Q: What is the starting design, and how does it sit on its target?

The target, a DUF5622 domain-containing protein from Sulfolobaceae: MLKHGKYIYVDLGNKYLKVRVLKSRDENSPDRYVLTRFVTKYRPRNVEIVKLDNLPIEVRDKITNYFL

The starting antibody Fv, numbered sequentially along each chain: VH: EVQLQQSGPELVKPGASVKMSCKASGYTSDRFWINWVKQSHGKSLEWIGRIHMEYEVIFYNQKFKGKATLTVDKSSRTAHMELRSLTSADSALYFCVRELRRFYNYDAYWGQGTTVTVSS VL: DILLTQSPAILSVSPGERVSFSCRASQSISKYLHWYQQRTNGSPRLVIKYASTLESGIPSRFSGSGSGTDFTLSINSVESEDIADYYCQQTFLTSYTFGGGTKLEIK

Predicted structure:
Amino acid sequence: MLKHGKYIYVDLGNKYLKVRVLKSRDENSPDRYVLTRFVTKYRPRNVEIVKLDNLPIEVRDKITNYFL
Amino acid sequence: EVQLQQSGPELVKPGASVKMSCKASGYTSDRFWINWVKQSHGKSLEWIGRIHMEYEVIFYNQKFKGKATLTVDKSSRTAHMELRSLTSADSALYFCVRELRRFYNYDAYWGQGTTVTVSS
Amino acid sequence: DILLTQSPAILSVSPGERVSFSCRASQSISKYLHWYQQRTNGSPRLVIKYASTLESGIPSRFSGSGSGTDFTLSINSVESEDIADYYCQQTFLTSYTFGGGTKLEIK
């Protein structure tokens, strides 16, 4: 099932994408971020929310290329 | 062949709203963005925002938040932009742009533009 | 916001000459810069993507170079059909920006 990591949400403007962060991976590696298929228009509570532009460019491209 | 057909010219009075359309055809997937770009008479280009056709994720230029509203009608493959509280500064040529973004490939196809003229 | 500064505002050259268009970004945008051509009364069209990749259907006399903050579009032998306005665009941030444009004239 799940491994060692935490869930965060990436702010996509009008929607939020649930992403799993693998804490053992390099901070700037796109492999640190495992995308889920869960997207919501509702702002999640009690969880870290990160702006897309604050992620490393390779991570931004992974997210953009996968969904957007 | 990919085509973008934009709605016709608009002549409107100050304070009114206008809603223009951009119909996309000639593609097999809705996994692309429609961008909107304002071209003023001085030929400058301003990016207004973009909306994803399938997932309806929207990014706005902060300058145009409250001015522009982007929507899509997926069943008709049409993107819309509404401009509200029009002033003479909103008189411009407005393009829709189909964007497909990949790691090593980028496509941007521009519609013919919609002219908006705001006059009393 | 990322500011793109294009220079010069106008380039005037003779047919067959080499020309270069400059686009400078206010911060590093890596390779996420695209070049567009807009002929009079026409819509912009993509010429160079990701700083240096030639778009399909664009003549090989067009080329692009640069990374980070300084980018160049070049035409190695200008033809009359190249008369147009040229714009750079960054797609590094989720909020895109365009440069102010450079007009190419042939004299």

A: All structures and binding effects here are predicted from modelled interfaces, not measured. Heavy-chain CDR-H1 and CDR-H2 meet the target's Leu12–Lys15 loop and Tyr66–Leu68 tail. CDR-H3 and the light chain face the target's helical stretch from Leu52 to Asn65.

Q: Is light-chain p.Leu93Ile a neutral change for binding?

A: Yes, it is predicted to be neutral, so Leu stays. Both isomers rest against target Asp53, although a few contacts shift elsewhere.

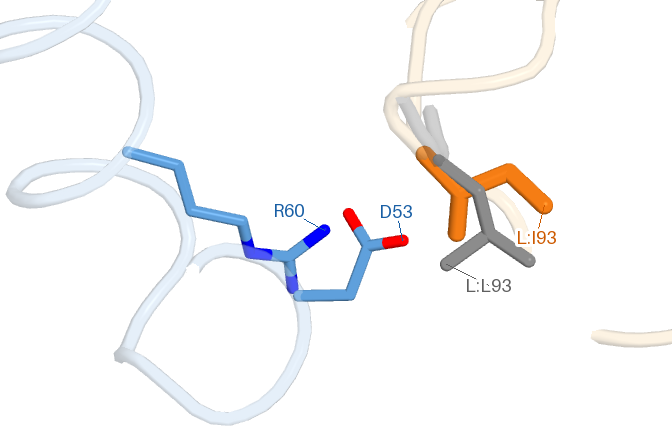
Light-chain p.Leu93Ile near target Asp53 and Arg60, with the old side chain gray, the new one orange and target residues blue. These views use one predicted model apiece and draw its polar contacts as dashes; the text counts only contacts that most of the models share.

Q: State whether light-chain p.Phe92Glu is favourable or unfavourable.

A: Unfavourable, by prediction. Phe lies against target Ile57 and Arg60. Glu keeps the backbone hydrogen bond to Arg60 and adds a salt bridge, but loses that packing, which the charge pair apparently cannot replace.

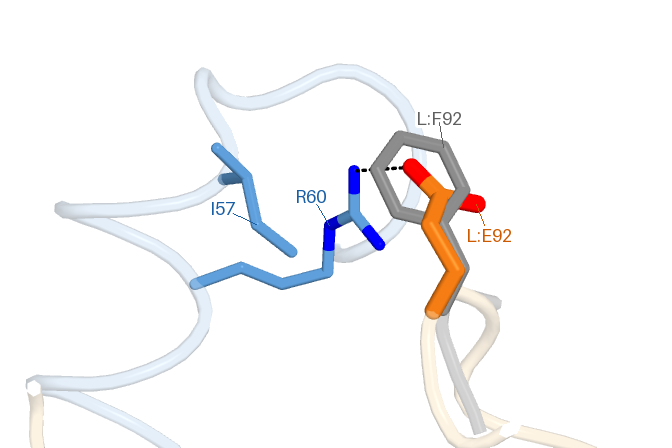
Light-chain p.Phe92Glu beside target Ile57 and Arg60.

Q: Would dropping heavy-chain p.Arg102Ser from the panel mean missing a better binder?

A: No, modelled binding is about the same. Arg only grazes target Asn65, and Ser brushes Asn65 and Leu68, so little seems at stake.

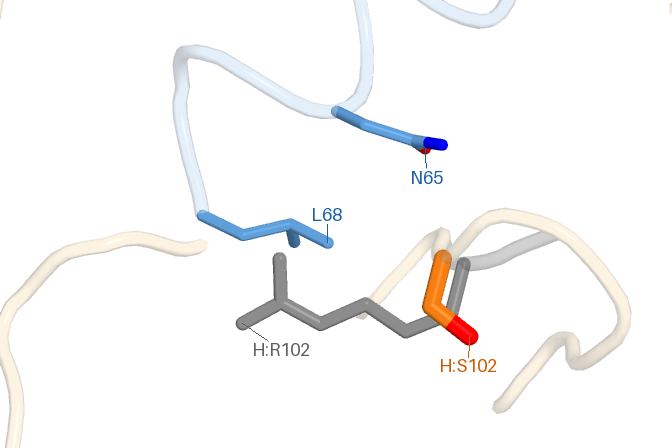
Heavy-chain p.Arg102Ser near target Asn65 and Leu68.

Q: Is heavy-chain p.Ile58Phe expected to increase affinity?

A: No, little change is expected. Either residue lies against target Asn14 and makes a backbone hydrogen bond to it, and the ring adds no new partner.

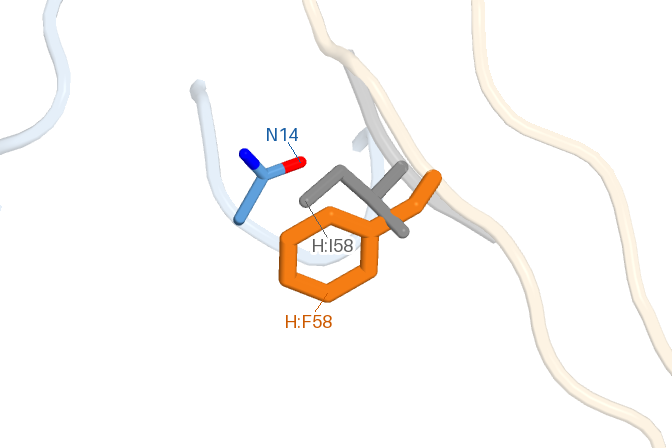
Heavy-chain p.Ile58Phe beside target Asn14.

Q: Is heavy-chain p.Leu100Glu an improvement or a regression over the running best?

A: Neither; it is predicted to perform on par. Neither side chain touches the target consistently, which may be why the charge is tolerated.

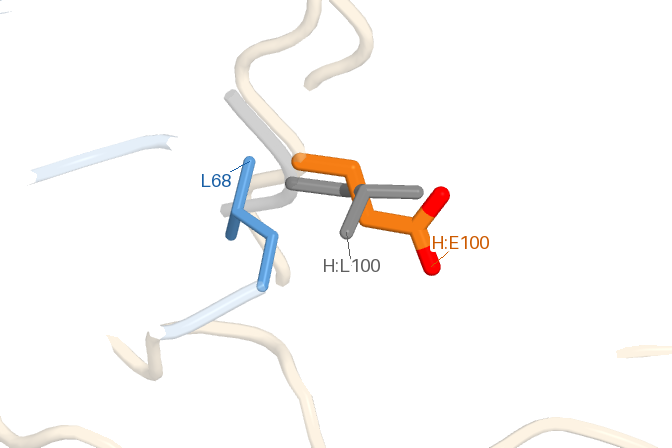
Heavy-chain p.Leu100Glu with target Leu68.

Q: Up, down or flat: how does heavy-chain p.Val57Ile affect binding?

A: Up, in the prediction, and this mutant becomes the running best. Val contacts target Leu12 and Leu68, while Ile contacts only Leu12. The extra carbon may fit that greasy patch better, but the contacts alone don't explain the gain.

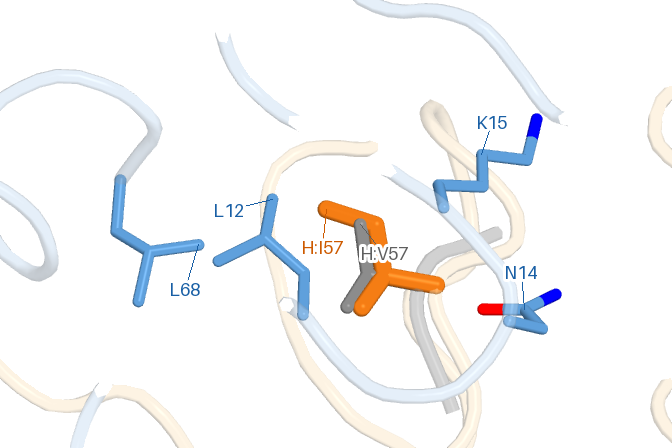
Heavy-chain p.Val57Ile among target Leu12, Asn14, Lys15 and Leu68.

Q: Is heavy-chain p.Phe59Glu neutral?

A: Yes, computed binding is about level, so Phe stays. Packing against target Leu12 gives way to a salt bridge with target Arg60. The binder also sits differently, so this is more than a local trade.

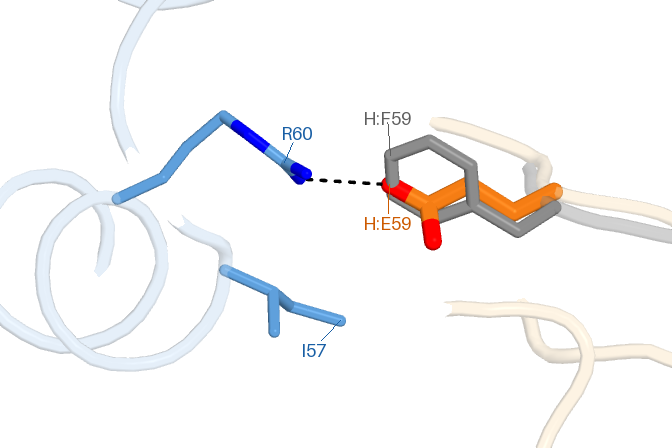
Heavy-chain p.Phe59Glu near target Ile57 and Arg60, with the old binder laid onto the new pose.

Q: On this running best, is light-chain p.Phe92Glu favourable or unfavourable?

A: It is again predicted to be unfavourable. This time Glu touches target Ile57 and forms the salt bridge with Arg60, but loses the backbone hydrogen bond. Both Glu mutants give up packing against Arg60, suggesting that a ring suits this arginine better than an opposite charge does.

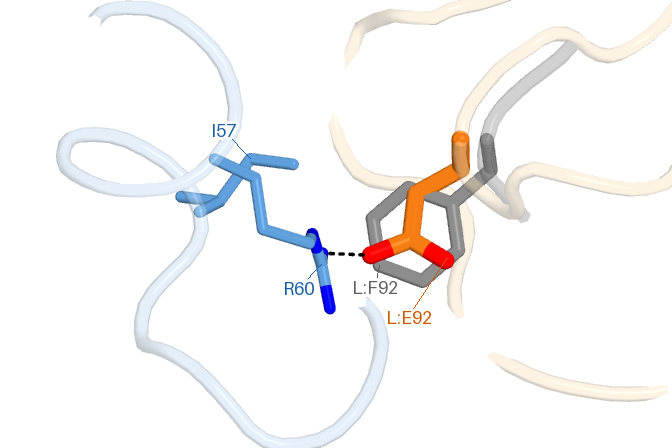
Light-chain p.Phe92Glu with target Ile57 and Arg60.

Q: Would leaving out light-chain p.Leu93Gly mean missing a better binder?

A: No, predicted binding falls steeply. Leu rests on target Asp53, whereas Gly only grazes target Arg60. Since Ile is tolerated, side-chain bulk probably matters here, and glycine may also loosen the loop.

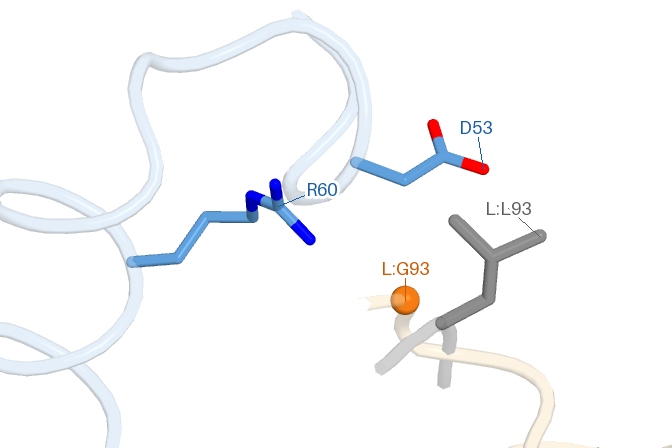
Light-chain p.Leu93Gly near target Asp53 and Arg60.

Q: Is heavy-chain p.Trp33Phe expected to increase affinity?

A: Yes, an increase is expected, and the edit joins the running best. Trp touches target Leu68 in the starting design but has no reliable contact by this stage. Phe does reach Leu68, perhaps because the smaller ring fits more easily against it.

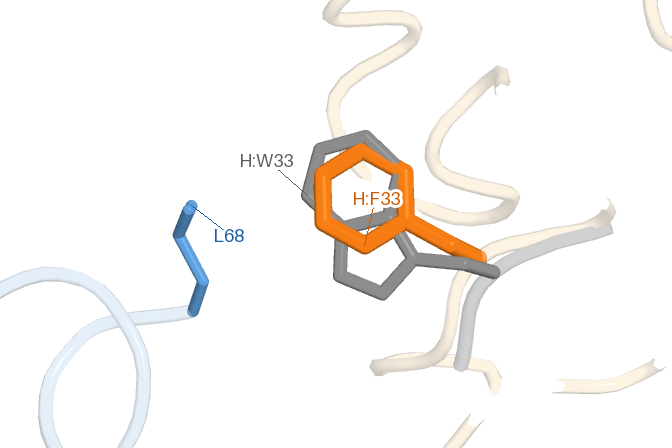
Heavy-chain p.Trp33Phe beside target Leu68.

Q: Is heavy-chain p.Tyr55Phe with light-chain p.Tyr32Thr/p.Leu93Ser an improvement or a regression?

A: A large predicted regression. Heavy-chain residue 55 keeps its backbone hydrogen bond to target Lys15 and shifts from target Leu68 to Phe67. Light-chain Thr32 loses the tyrosine's packing on target Ile57 and Asp61 and its hydrogen bond to Asp61, while light-chain Ser93 hardly reaches target Asp53. The light-chain losses are plausible causes, though no edit is isolated.

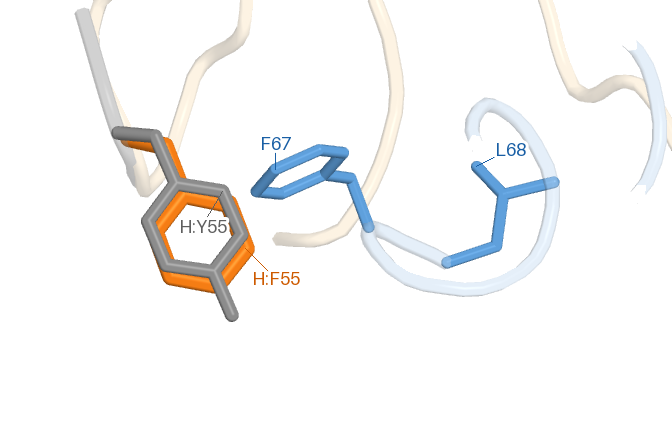
Heavy-chain p.Tyr55Phe near target Phe67 and Leu68.

Q: Up, down or flat for heavy-chain p.Ile57Thr/p.Arg102Tyr with light-chain p.Thr94Ala?

A: Sharply down in the prediction, with no dependable placement from which to read new contacts. Beforehand, heavy-chain Ile57 lies against target Leu12 and Lys15, and heavy-chain Arg102 skims target Asn65 and Leu68. Light-chain Thr94 contacts target Leu52 and Asp53, hydrogen-bonding to Asp53 through both backbone and side chain. Ala lacks that hydroxyl and Thr is more polar than Ile, so either change could contribute.

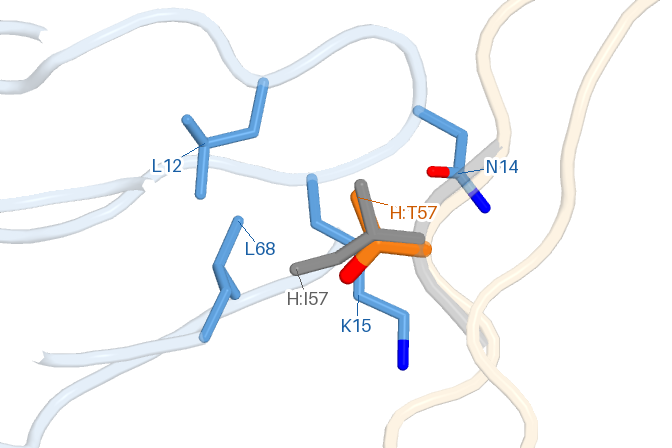
Heavy-chain p.Ile57Thr among target Leu12, Asn14, Lys15 and Leu68, with the mutant laid onto the earlier design's pose.

Q: Is heavy-chain p.Arg31Trp a neutral change?

A: No, it is predicted to be detrimental. Arg hydrogen-bonds to the backbone of target Tyr66 and Phe67, while Trp instead packs against target Phe67 and Leu68. The exposed backbone seems to prefer a polar partner to more hydrophobic cover.

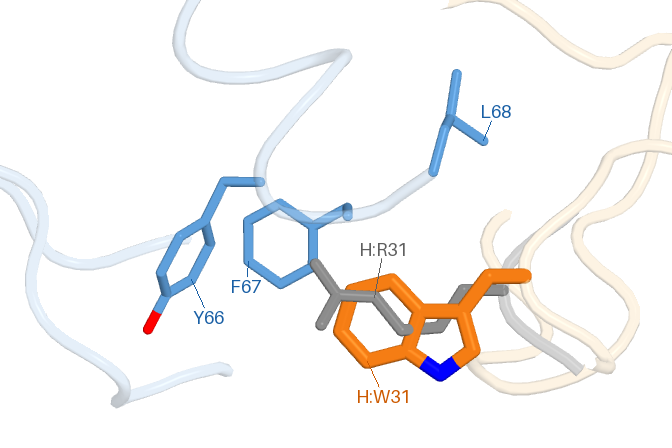
Heavy-chain p.Arg31Trp near target Tyr66, Phe67 and Leu68.

Q: State whether heavy-chain p.Glu99Ser/p.Arg101Gly/p.Phe103Tyr is favourable or unfavourable.

A: Favourable, as modelled, and all three edits are carried forward. Position 99 has no lasting target contact either way. Arg101 only skims target Asp61, Thr64 and Asn65, and Gly skims Thr64 and Leu68. Phe103 packs against target Asn65 and Tyr66, whereas Tyr just brushes Asn65. These lighter contacts don't explain the gain. CDR-H3 may settle better, but no single edit can take the credit.

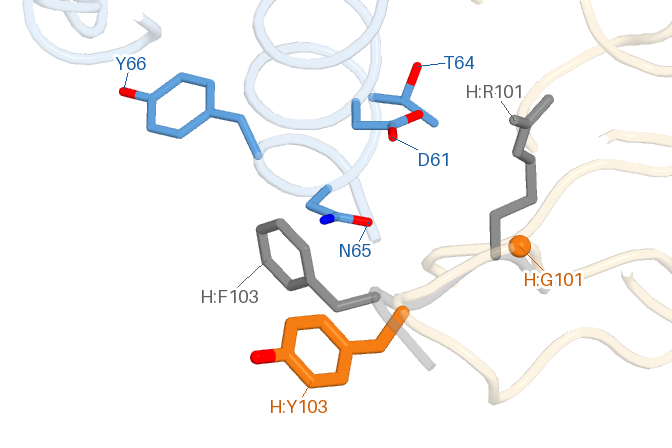
Heavy-chain p.Arg101Gly/p.Phe103Tyr near target Asp61, Thr64, Asn65 and Tyr66.

Q: Would skipping heavy-chain p.Leu100Trp with light-chain p.Phe92Leu/p.Thr94Pro mean missing a better binder?

A: No, predicted binding is far weaker. Heavy-chain Leu100 now rests on target Leu68, and Trp loses that contact. Light-chain Leu92 keeps target Ile57 and the backbone bond to Arg60, but no longer packs against Arg60. Light-chain Pro94, lacking both hydroxyl and backbone NH, still touches target Asp53 but loses its hydrogen bonds and the Leu52 contact. Any of these could contribute.

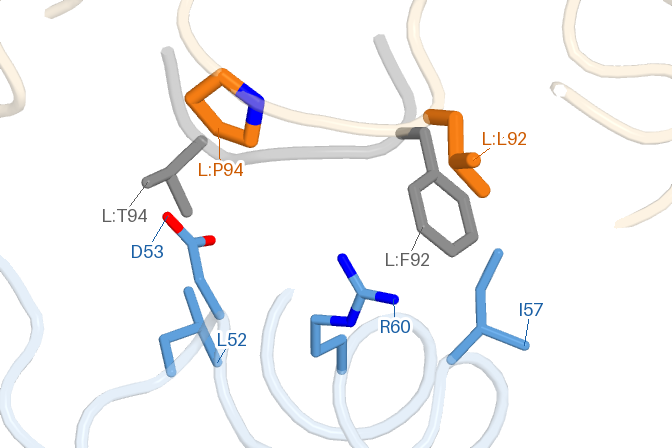
Light-chain p.Phe92Leu/p.Thr94Pro near target Leu52, Asp53, Ile57 and Arg60.

Q: Is light-chain p.Glu55Asp expected to increase affinity?

A: No change to speak of is expected. The edit keeps the charge, and neither residue engages the target consistently.

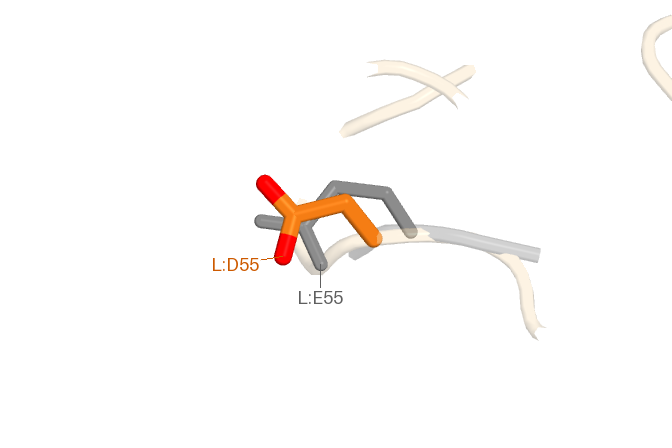
Light-chain p.Glu55Asp, with no target residue close enough to be drawn.

Q: Is heavy-chain p.Ile57Ser/p.Ile58Lys with light-chain p.Phe92Val an improvement or a regression?

A: A large predicted regression, and the mutant cannot be placed reliably. In the running best, heavy-chain Ile57 contacts target Leu12 and Phe67, heavy-chain Ile58 holds target Asn14, and light-chain Phe92 covers target Ile57 and Arg60. Making these side chains polar or smaller probably weakens both sides of the interface, though their shares are unknown.

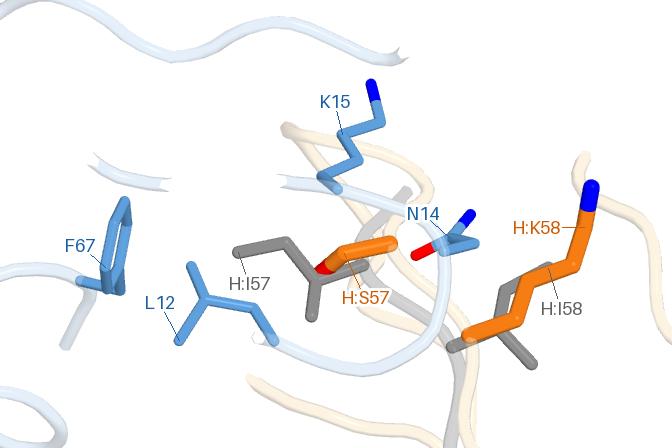
Heavy-chain p.Ile57Ser/p.Ile58Lys among target Leu12, Asn14, Lys15 and Phe67, with the mutant laid onto the earlier design's pose.

Q: Which design is best overall?

A: The one carrying heavy-chain p.Trp33Phe/p.Val57Ile/p.Glu99Ser/p.Arg101Gly/p.Phe103Tyr and the original light chain. It has a confidently modelled interface and is predicted to bind far better than the start.

Its sequence is: VH: EVQLQQSGPELVKPGASVKMSCKASGYTSDRFFINWVKQSHGKSLEWIGRIHMEYEIIFYNQKFKGKATLTVDKSSRTAHMELRSLTSADSALYFCVRSLGRYYNYDAYWGQGTTVTVSS VL: DILLTQSPAILSVSPGERVSFSCRASQSISKYLHWYQQRTNGSPRLVIKYASTLESGIPSRFSGSGSGTDFTLSINSVESEDIADYYCQQTFLTSYTFGGGTKLEIK

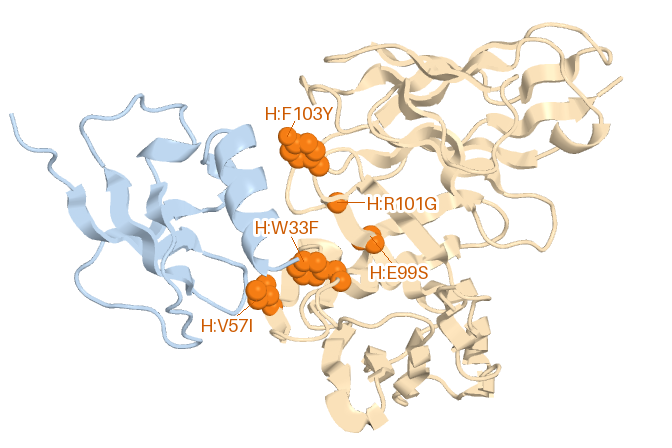
The whole final complex, target pale blue and binder pale orange, with side chains that differ from the start as orange spheres.

Q: What does this target want from a binder?

A: The predictions favour well-fitted hydrophobic side chains around target Leu12, Phe67 and Leu68, notably heavy-chain Ile57 and Phe33, supported by heavy-chain Tyr55, Phe59 and Leu100. They also favour a hydrogen-bond donor such as heavy-chain Arg31 facing the backbone of the target's tail. CDR-H2 holds target Asn14 and Lys15 through backbone bonds, with either Ile or Phe serving at heavy-chain position 58.

On the helical side, they favour light-chain Phe92 over target Ile57 and Arg60, and Leu or Ile at light-chain position 93 against target Asp53. Light-chain Tyr32 and Thr94, which hydrogen-bond to target Asp61 and Asp53 respectively, look worth keeping, though they change only alongside other edits.

The predictions argue against Glu at light-chain 92, Gly at light-chain 93 and Trp at heavy-chain 31. Less certainly, they also disfavour small polar residues at heavy-chain 57.